Target, a porin family protein from Sphingomonadales: MKKFVLASVAALAFATPSVAAEFSGPRIGATVGFVDDDFAGTDTFTYGVNAGYDFDLGKTVAGATVEWQDSDEDALSRDLAITGRLGVKAGDKALVYALAGYTNLGIETVGDNVHLDGARVGAGVELAFTPRFYGQVEYRYSNYELDVDGHQMLVGLGVRF

Starting binder, a nanobody (VHH): EVQLVESGGGLVQAGGFLRLSCELRGSSVENNRMAWFRQAPGKEREFVAGMAENIYYAEFVKGRFTISRDNAKSTVYLQMSSLKPEDTAIYFCARIDSRSLLGGPIVTIYWGRGTQVTVSS

Here is the predicted structure of the unmutated complex.
Amino acid sequence: MKKFVLASVAALAFATPSVAAEFSGPRIGATVGFVDDDFAGTDTFTYGVNAGYDFDLGKTVAGATVEWQDSDEDALSRDLAITGRLGVKAGDKALVYALAGYTNLGIETVGDNVHLDGARVGAGVELAFTPRFYGQVEYRYSNYELDVDGHQMLVGLGVRF
Amino acid sequence: EVQLVESGGGLVQAGGFLRLSCELRGSSVENNRMAWFRQAPGKEREFVAGMAENIYYAEFVKGRFTISRDNAKSTVYLQMSSLKPEDTAIYFCARIDSRSLLGGPIVTIYWGRGTQVTVSS
């Protein structure tokens, strides 16, 4: 929960000449999600960082992402994931994608950590604001051991190199 | 307030069996995620068996342990057989609460005090 991390990503945007977006190469991003926490009785949110690599295959894009996610409440879970994605270009600035992969939910409890393995699927849209900077909206569903599951709606910003 | 009371631990010879019990007070075991974890000295607490709508076993204990419940007694059991010295640990009962929200699962674990299981060679 470092507030300035999210602001820093937005502040580094540079305007460049108009160029068609390429969905290829390494990327780094940050995401936020909202937690409606009737359970905890406070306003909380999740936040994460990710890194990935994409291959532009013409009309389609394939890639992989590693992600770390946490929240600003001690009782909430940490999540680590590795996913693959496959998307199709929509116009010259948008990518509509699906993802699937493995996730591990870490739960801090009294005296020790508990880890649950899971699978994740999802879909999202990525929009290139510039050749280097993009935004995304992603919906995903994760199913972990012991029938623990979760739905997430995330928004994110990222940088391609 | 939710309270979990474990019992049934003890000393047993290798190849033996034990039945652990966990009484859930202040709530029913029906429709709850109940699980057993264990912790050997110097190690992290590890999952052993769990019961929700489905039954789950850790790979290392599958086939030797059976989890079950008695809703009338608000009790979850772990029937342990073919015990090995490696099974020596404190066994904890847990109730796992999870809510599925747009921010992902929010998980809270309520632990019992644990019951010692010692398996001699």
């Amino acid at each position: 929960m470092k507030k300035f991390v999210l602001a820093s990503v937005a502040a580094l945007a540079f305007a460049t000449p108009s160029v068609a977006a390429e969905f290829s190469g390494p990327r780094i991003g940050a995401t936020v999600g909202f937690v409606d926490d009737d359970f905890a009785g406070t306003d909380t949110f999740t936040y994460g960082v990710n890194a990935g690599y994409d291959f532009d295959l013409g009309k389609t894009v394939a890639g992989a992402t590693v992600e770390w996610q946490d929240s600003d409440e001690d009782a909430l879970s940490r999540d680590l994931a590795i996913t693959g994605r496959l998307g199709v270009k929509a116009g010259d600035k948008a990518l509509v994608y699906a993802l699937a992969g493995y996730t591990n939910l870490g739960i801090e409890t009294v005296g020790d950590n508990v880890h649950l393995d899971g699978a994740r699927v999802g879909a999202g849209v990525e929009l290139a604001f510039t050749p280097r900077f993009y935004g995304q909206v992603e919906y995903r569903y994760s199913n972990y051991e012991l029938d623990v599951d979760g739905h997430q709606m995330l928004v994110g910003l990222g940088v391609r190199f | 307030e939710v309270q979990l009371v474990e019992s049934g631990g003890g000393l047993v010879q290798a190849g033996g069996f034990l039945r652990l019990s966990c009484e859930l007070r202040g709530s029913s075991v029906e429709n709850n995620r109940m699980a057993w974890f264990r912790q050997a000295p110097g190690k992290e607490r590890e999952f052993v068996a769990g019961m929700a709508e489905n039954i789950y076993y850790a790979e290392f204990v599958k086939g030797r342990f059976t989890i079950s419940r008695d809703n009338a007694k608000s009790t979850v059991y772990l029937q342990m057989s073919s015990l090995k010295p490696e099974d020596t640990a404190i066994y904890f009962c847990a109730r796992i609460d999870s809510r599925s929200l747009l921010g992902g699962p929010i998980v809270t674990i309520y632990w019992g005090r644990g019951t010692q299981v010692t398996v001699s060679s």

The site was a patch of target strands and loops. The nanobody's CDR1 and CDR2 met the target loop around Leu146 and Asp147, its CDR3 ran along the target's Val148 to Met153, and its framework rested near the target's Thr109, Asp112 and Val114. Numbering is sequential along each chain rather than by an antibody scheme. All structures and effects on binding were computed, not measured. Each step swapped binder residues in the best design so far, called the template.

Step 1 combined Y56W in CDR2 with L101G in CDR3. Tyr56 had packed against the target's Leu146 and Asp147 and hydrogen-bonded to the latter, while Leu101 only grazed its Asp36 and His151. The modelled interface improved, and this became the template. Trp56 spread across the target's Glu145 to Asp147, and Gly101 made a backbone hydrogen bond with its His151, though the binder's Asn54 lost its bonds to Asp147. Glycine may have let the two backbones approach, but this step could not separate the swaps.

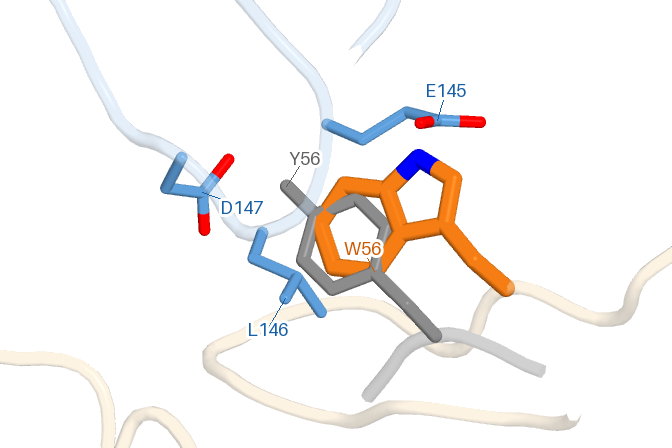
Y56W beside the target's Glu145, Leu146 and Asp147, with the old side chain gray, the new one orange and target residues blue. The close-ups each come from a single predicted structure, whose polar contacts are dashed; the text goes by what most predictions agree on, which may be fewer bonds.

Step 2 tried G50R in CDR2, where the glycine had made only marginal contact with the target's Leu146. The variant was predicted to bind far more weakly, and the model could not place it reliably. A long, charged side chain probably had no room beside that leucine.

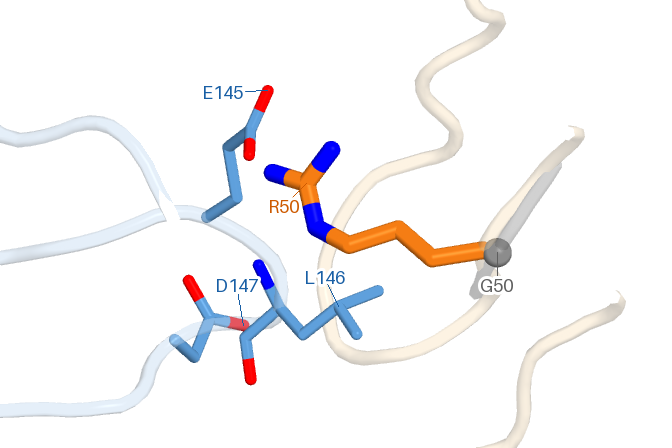
G50R overlaid on the template's pose, near the target's Glu145, Leu146 and Asp147.

Step 3 was R33K in CDR1. Arg33 had lain against the target's Leu146 and hydrogen-bonded to the backbone there and at Asp147. The swap was expected to enhance affinity and was carried forward. Lys33 rested on the target's Val148, while in CDR3 Leu102 traded a backbone bond to the target's Met153 for packing on its Phe34 and Gln152. Lysine keeps the positive charge with a slimmer tip, which may have let the loops settle better.

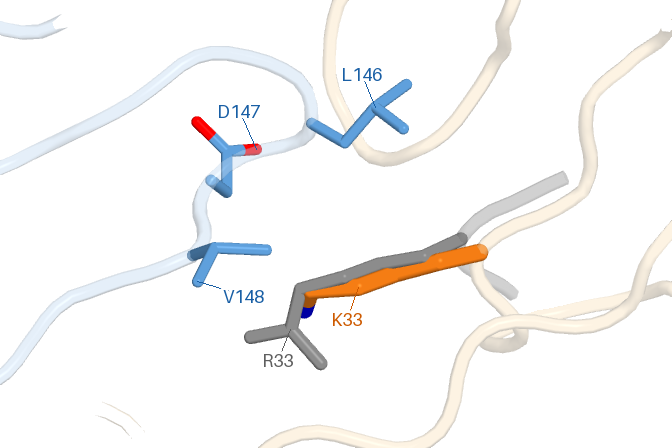
R33K with the target's Leu146, Asp147 and Val148.

Step 4, P105I, replaced a CDR3 proline that sat among the target's Leu105, Tyr144, Val148 and Asp149. The modelled interface deteriorated sharply. Ile105 touched the target's Tyr144, Asp149 and Gly150 but no longer its Leu105 or Val148, and the binder's Gly101 lost its bond to the target's His151. Proline's compact ring likely both fitted this spot and held the loop in shape.

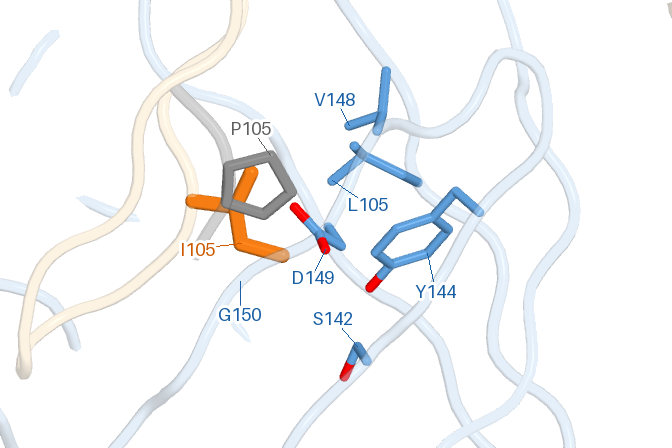
P105I among the target's Leu105, Tyr144, Val148, Asp149 and Gly150.

Step 5 paired I96Q and G103N in CDR3. Ile96 had just brushed the target's Leu146, and Gly103 had made backbone hydrogen bonds with its Phe34 and His151. Predicted binding fell steeply. Gln96 bonded to the backbone of the target's Leu146, and Asn103 to its Thr46 and Gln152, keeping the His151 bond but losing the one to Phe34. The new bonds may not have repaid the cost of burying polar groups, though either swap could have been responsible.

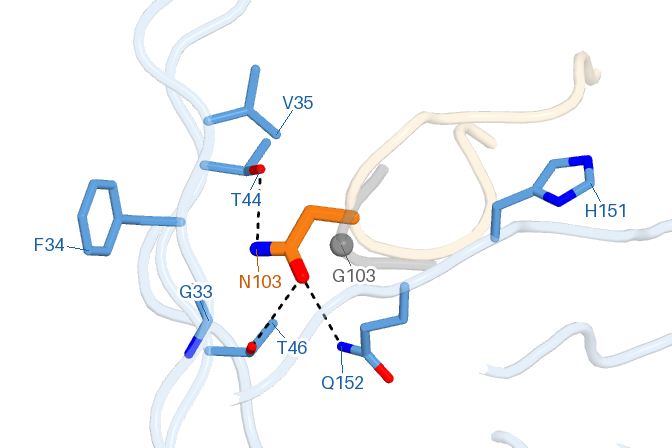
G103N near the target's Phe34, Thr46, His151 and Gln152.

Step 6 tried I96V, again at the isoleucine that skimmed the target's Leu146. This variant was predicted to bind more tightly and became the template. Val96 packed against that leucine, as did the binder's Ala35 and Ala52. A slightly smaller hydrophobic side chain apparently let the leucine nestle further into the nanobody.

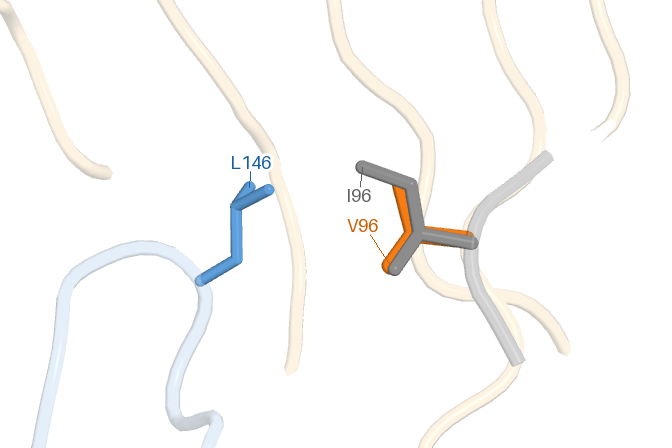
I96V next to the target's Leu146.

In step 7, I106T altered a CDR3 residue that leaned on the target's Phe39. Expected affinity was essentially unchanged, so the template stayed. Thr106 kept that contact and also reached the target's Ala75 and Leu76. Threonine is beta-branched like isoleucine, which may have been enough here.

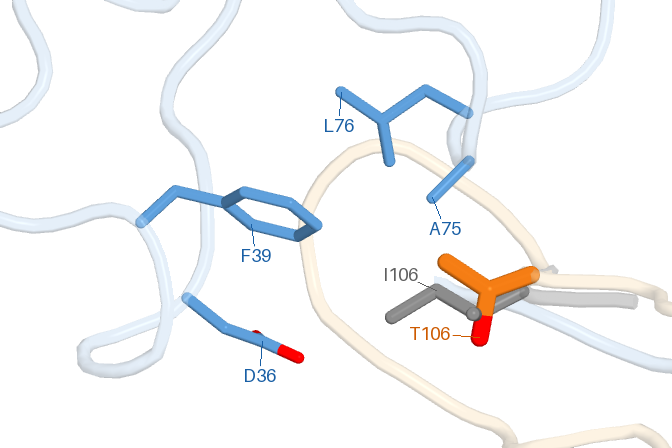
I106T with the target's Phe39, Ala75 and Leu76.

Step 8 was G103E, at a glycine whose backbone bonded to the target's His151. The modelled interface got worse. Glu103 lost that bond and made only glancing contacts, including with the target's Phe34, Asp36 and Thr46, and the binder's Arg99 lost its salt bridges to the target's Asp36 and Asp38. A side chain probably crowded this turn, and a negative charge would be poorly suited to the nearby aspartates.

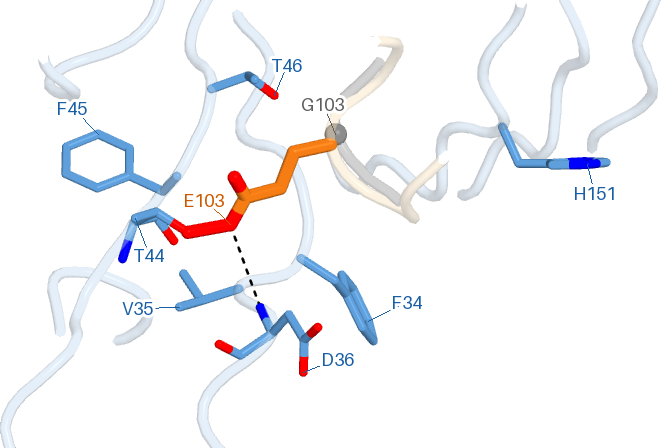
G103E near the target's Phe34, Asp36, Thr46 and His151.

Step 9 made G101A and G104H together, at CDR3 glycines that each had a backbone bond to the target's His151. The pair was expected to reduce affinity. Both bonds disappeared, as did the salt bridges from the binder's Arg99. Ala101 lay against the target's Asp36, and His104 against its Thr46 and Ser77 to Asp79. The added bulk may have pushed the loop off the strand, but neither swap could be singled out.

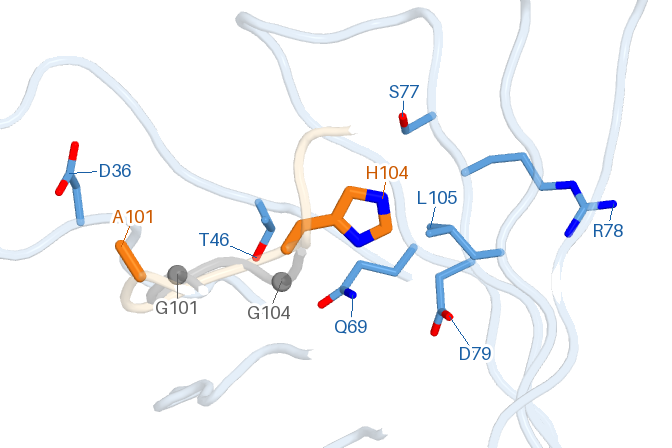
G104H and G101A with the target's Asp36, Thr46, Ser77, Arg78 and Asp79.

Step 10, L102N, changed a CDR3 leucine that packed against the target's Phe34 and His151 and bonded through its backbone to Asp36. Predicted binding held about level, and the leucine was kept. Asn102 shifted to the target's Val35 and Asp36, hydrogen-bonding to the latter's backbone. The binder's Arg99 salt bridges vanished here too, which suggested that neither they nor the leucine's packing were essential.

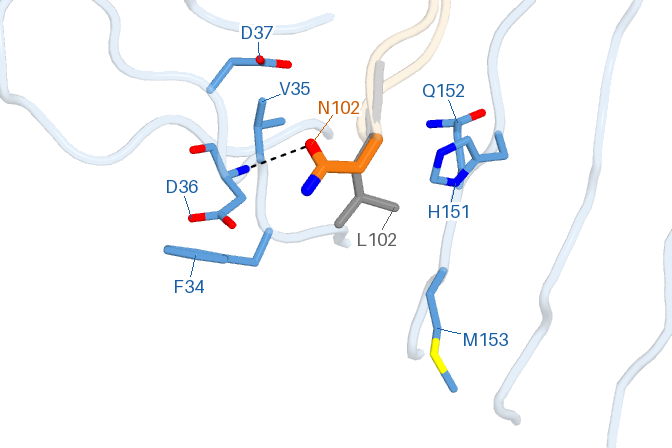
L102N near the target's Phe34, Val35, Asp36 and His151.

Step 11 restored the original residue with W56Y. Trp56 had covered the target's Tyr144 to Asp147 and hydrogen-bonded to Asp147. The modelled interface was much the same, and tryptophan stayed. Tyr56 covered the target's Glu145 to Asp147 and bonded to both the side chain and backbone of that aspartate. Either aromatic seemed to serve, which pointed to L101G as the likelier source of the gain in step 1, although the template had changed since then.

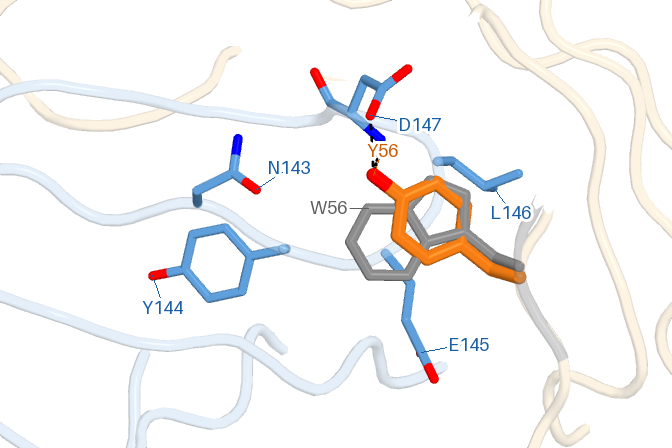
W56Y against the target's Tyr144, Glu145, Leu146 and Asp147.

Step 12 was E53Y in CDR2. Glu53 had bonded through its backbone to the target's Asp147 while holding its own negative charge close by. No real change in affinity was predicted, and the swap was not adopted. Tyr53 kept the backbone bond. Removing the like charge brought no benefit, so the main chain was probably what counted.

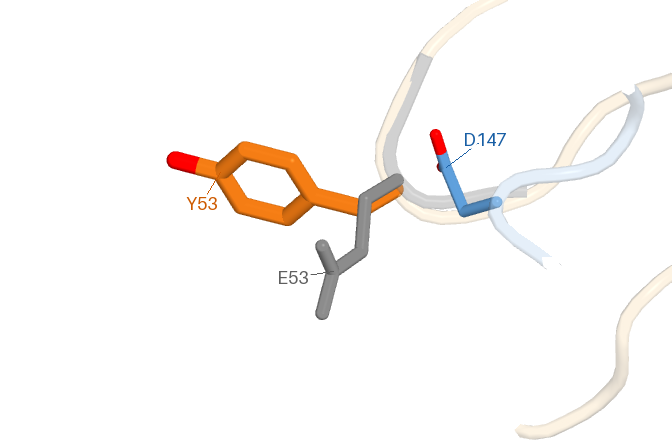
E53Y beside the target's Asp147.

Step 13 tried V96D, at the valine nestled against the target's Leu146. A large loss of affinity was expected, and no dependable binding arrangement emerged. Aspartate is close to valine in size, so the likely cause was a charge buried against a hydrophobic side chain.

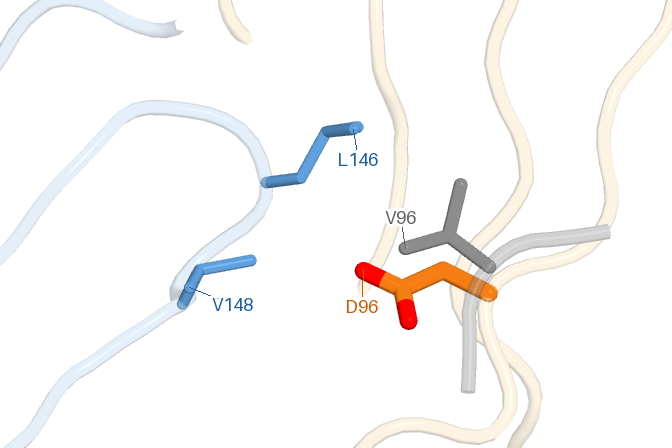
V96D overlaid on the template's pose, with the target's Leu146 and Val148.

Step 14 joined P105N and V107L in CDR3. Pro105 had packed among the target's Leu105, Tyr144, Val148 and Asp149, and Val107 against its Ile107. The pair was predicted to bind much more weakly. Asn105 only skimmed the proline's former partners, whereas Leu107 kept the contact with the target's Ile107, added its Val148 and made a backbone bond to its Ser77. Given step 4, losing the proline was the likelier cause, though V107L was never tried alone.

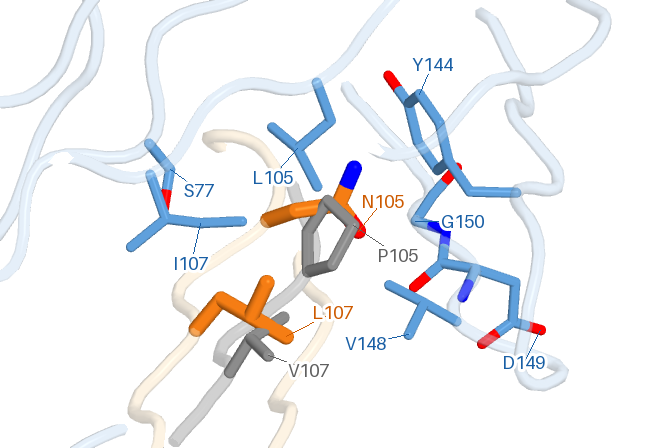
P105N and V107L with the target's Ser77, Leu105, Ile107, Tyr144, Val148 and Asp149.

In step 15, A52N replaced a CDR2 alanine lying against the target's Leu146 and Asp147. The modelled interface neither gained nor lost appreciably, so alanine remained. Asn52 hydrogen-bonded to the target's Asp147, but the binder's Glu53 and Asn54 lost their backbone bonds to it, which looked like an even trade.

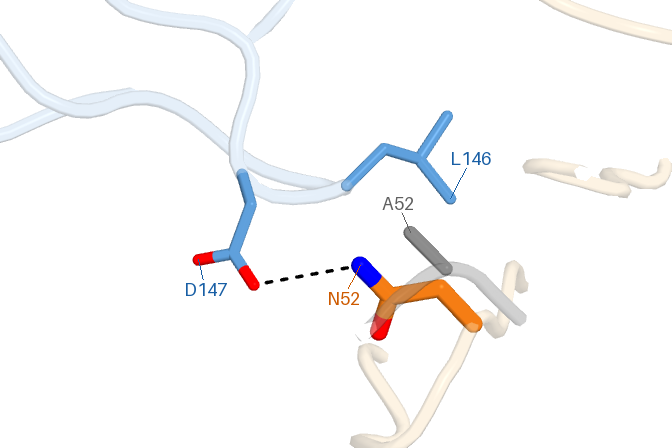
A52N beside the target's Leu146 and Asp147.

Step 16 was G104P, at a glycine with a backbone bond to the target's His151. Expected affinity hardly moved, and the template stood. Pro104 gave up that bond and packed against the target's Thr46, and the binder's Arg99 salt bridges were again lost. Glycine was evidently not required here, perhaps because proline also suited the turn.

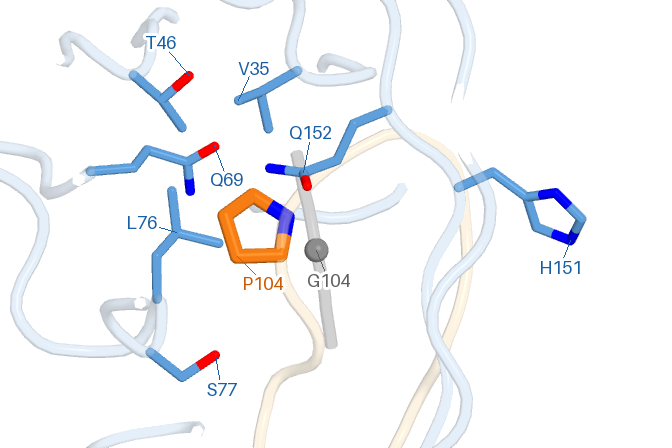
G104P near the target's Thr46, Ser77 and His151.

Step 17, N31D, changed a CDR1 residue with no consistent target contact. Predicted binding stayed about the same, and the swap was not kept. Asp31 also remained clear of the target, presumably leaving its charge in solvent.

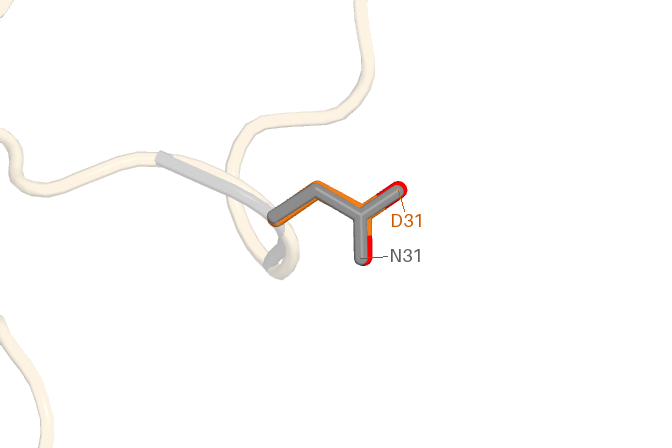
N31D, with no target residue close enough to be drawn.

Step 18 tried P105Y, at the proline surrounded by the target's Leu105, Tyr144, Val148 and Asp149. The variant was predicted to bind more weakly, and the proline stayed. Tyr105 hydrogen-bonded to the target's Ser77, Ser142 and Gly150 and still packed on its Tyr144 and Asp149, but left its Leu105 and Val148. The new bonds may have softened the loss compared with isoleucine, without replacing the proline's fit.

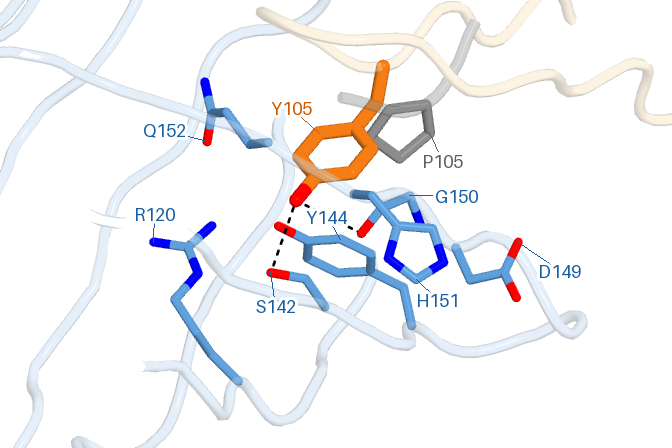
P105Y among the target's Ser142, Tyr144, Asp149 and Gly150.

The best design was the template from step 6, carrying R33K, Y56W, I96V and L101G. It was predicted to bind far more tightly than the start, with a confidently modelled interface.

Its sequence: EVQLVESGGGLVQAGGFLRLSCELRGSSVENNKMAWFRQAPGKEREFVAGMAENIWYAEFVKGRFTISRDNAKSTVYLQMSSLKPEDTAIYFCARVDSRSGLGGPIVTIYWGRGTQVTVSS

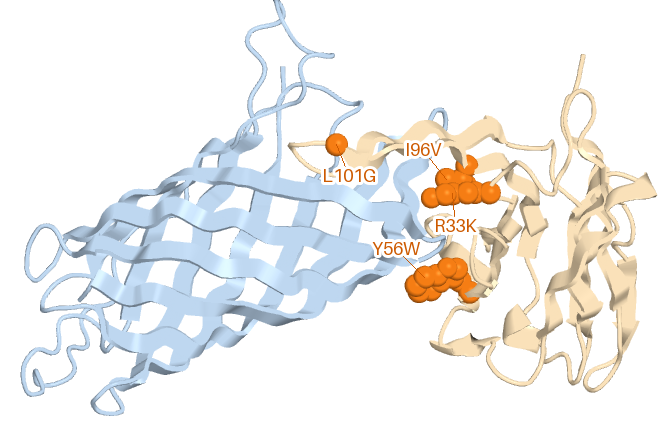
The whole final complex, with the target pale blue, the binder pale orange and side chains that differ from the start as orange spheres.

For this target, the predictions favored a snug, uncharged pocket around its Leu146, lined by the binder's Ala35, Phe47, Ala52 and Val96. Valine did best at position 96, and aspartate there or arginine at 50 should be avoided. Lysine was preferred to arginine at binder position 33, and in the best design it bonded to the backbone of the target's Leu146 and Asp147. Either tryptophan or tyrosine at binder position 56 covered that loop.

In CDR3, the predictions favored glycines at 101 and 103, lying backbone to backbone with the target's His151, and proline at 105 against its Leu105, Tyr144 and Val148. Every variant that replaced one of these in the template did worse, even when it added hydrogen bonds. Binder positions 31, 52, 53, 102, 104 and 106 each tolerated a swap without predicted benefit. The framework contacts with the target's Thr109, Asp112 and Val114 were still present in the best design, but those binder residues were never varied.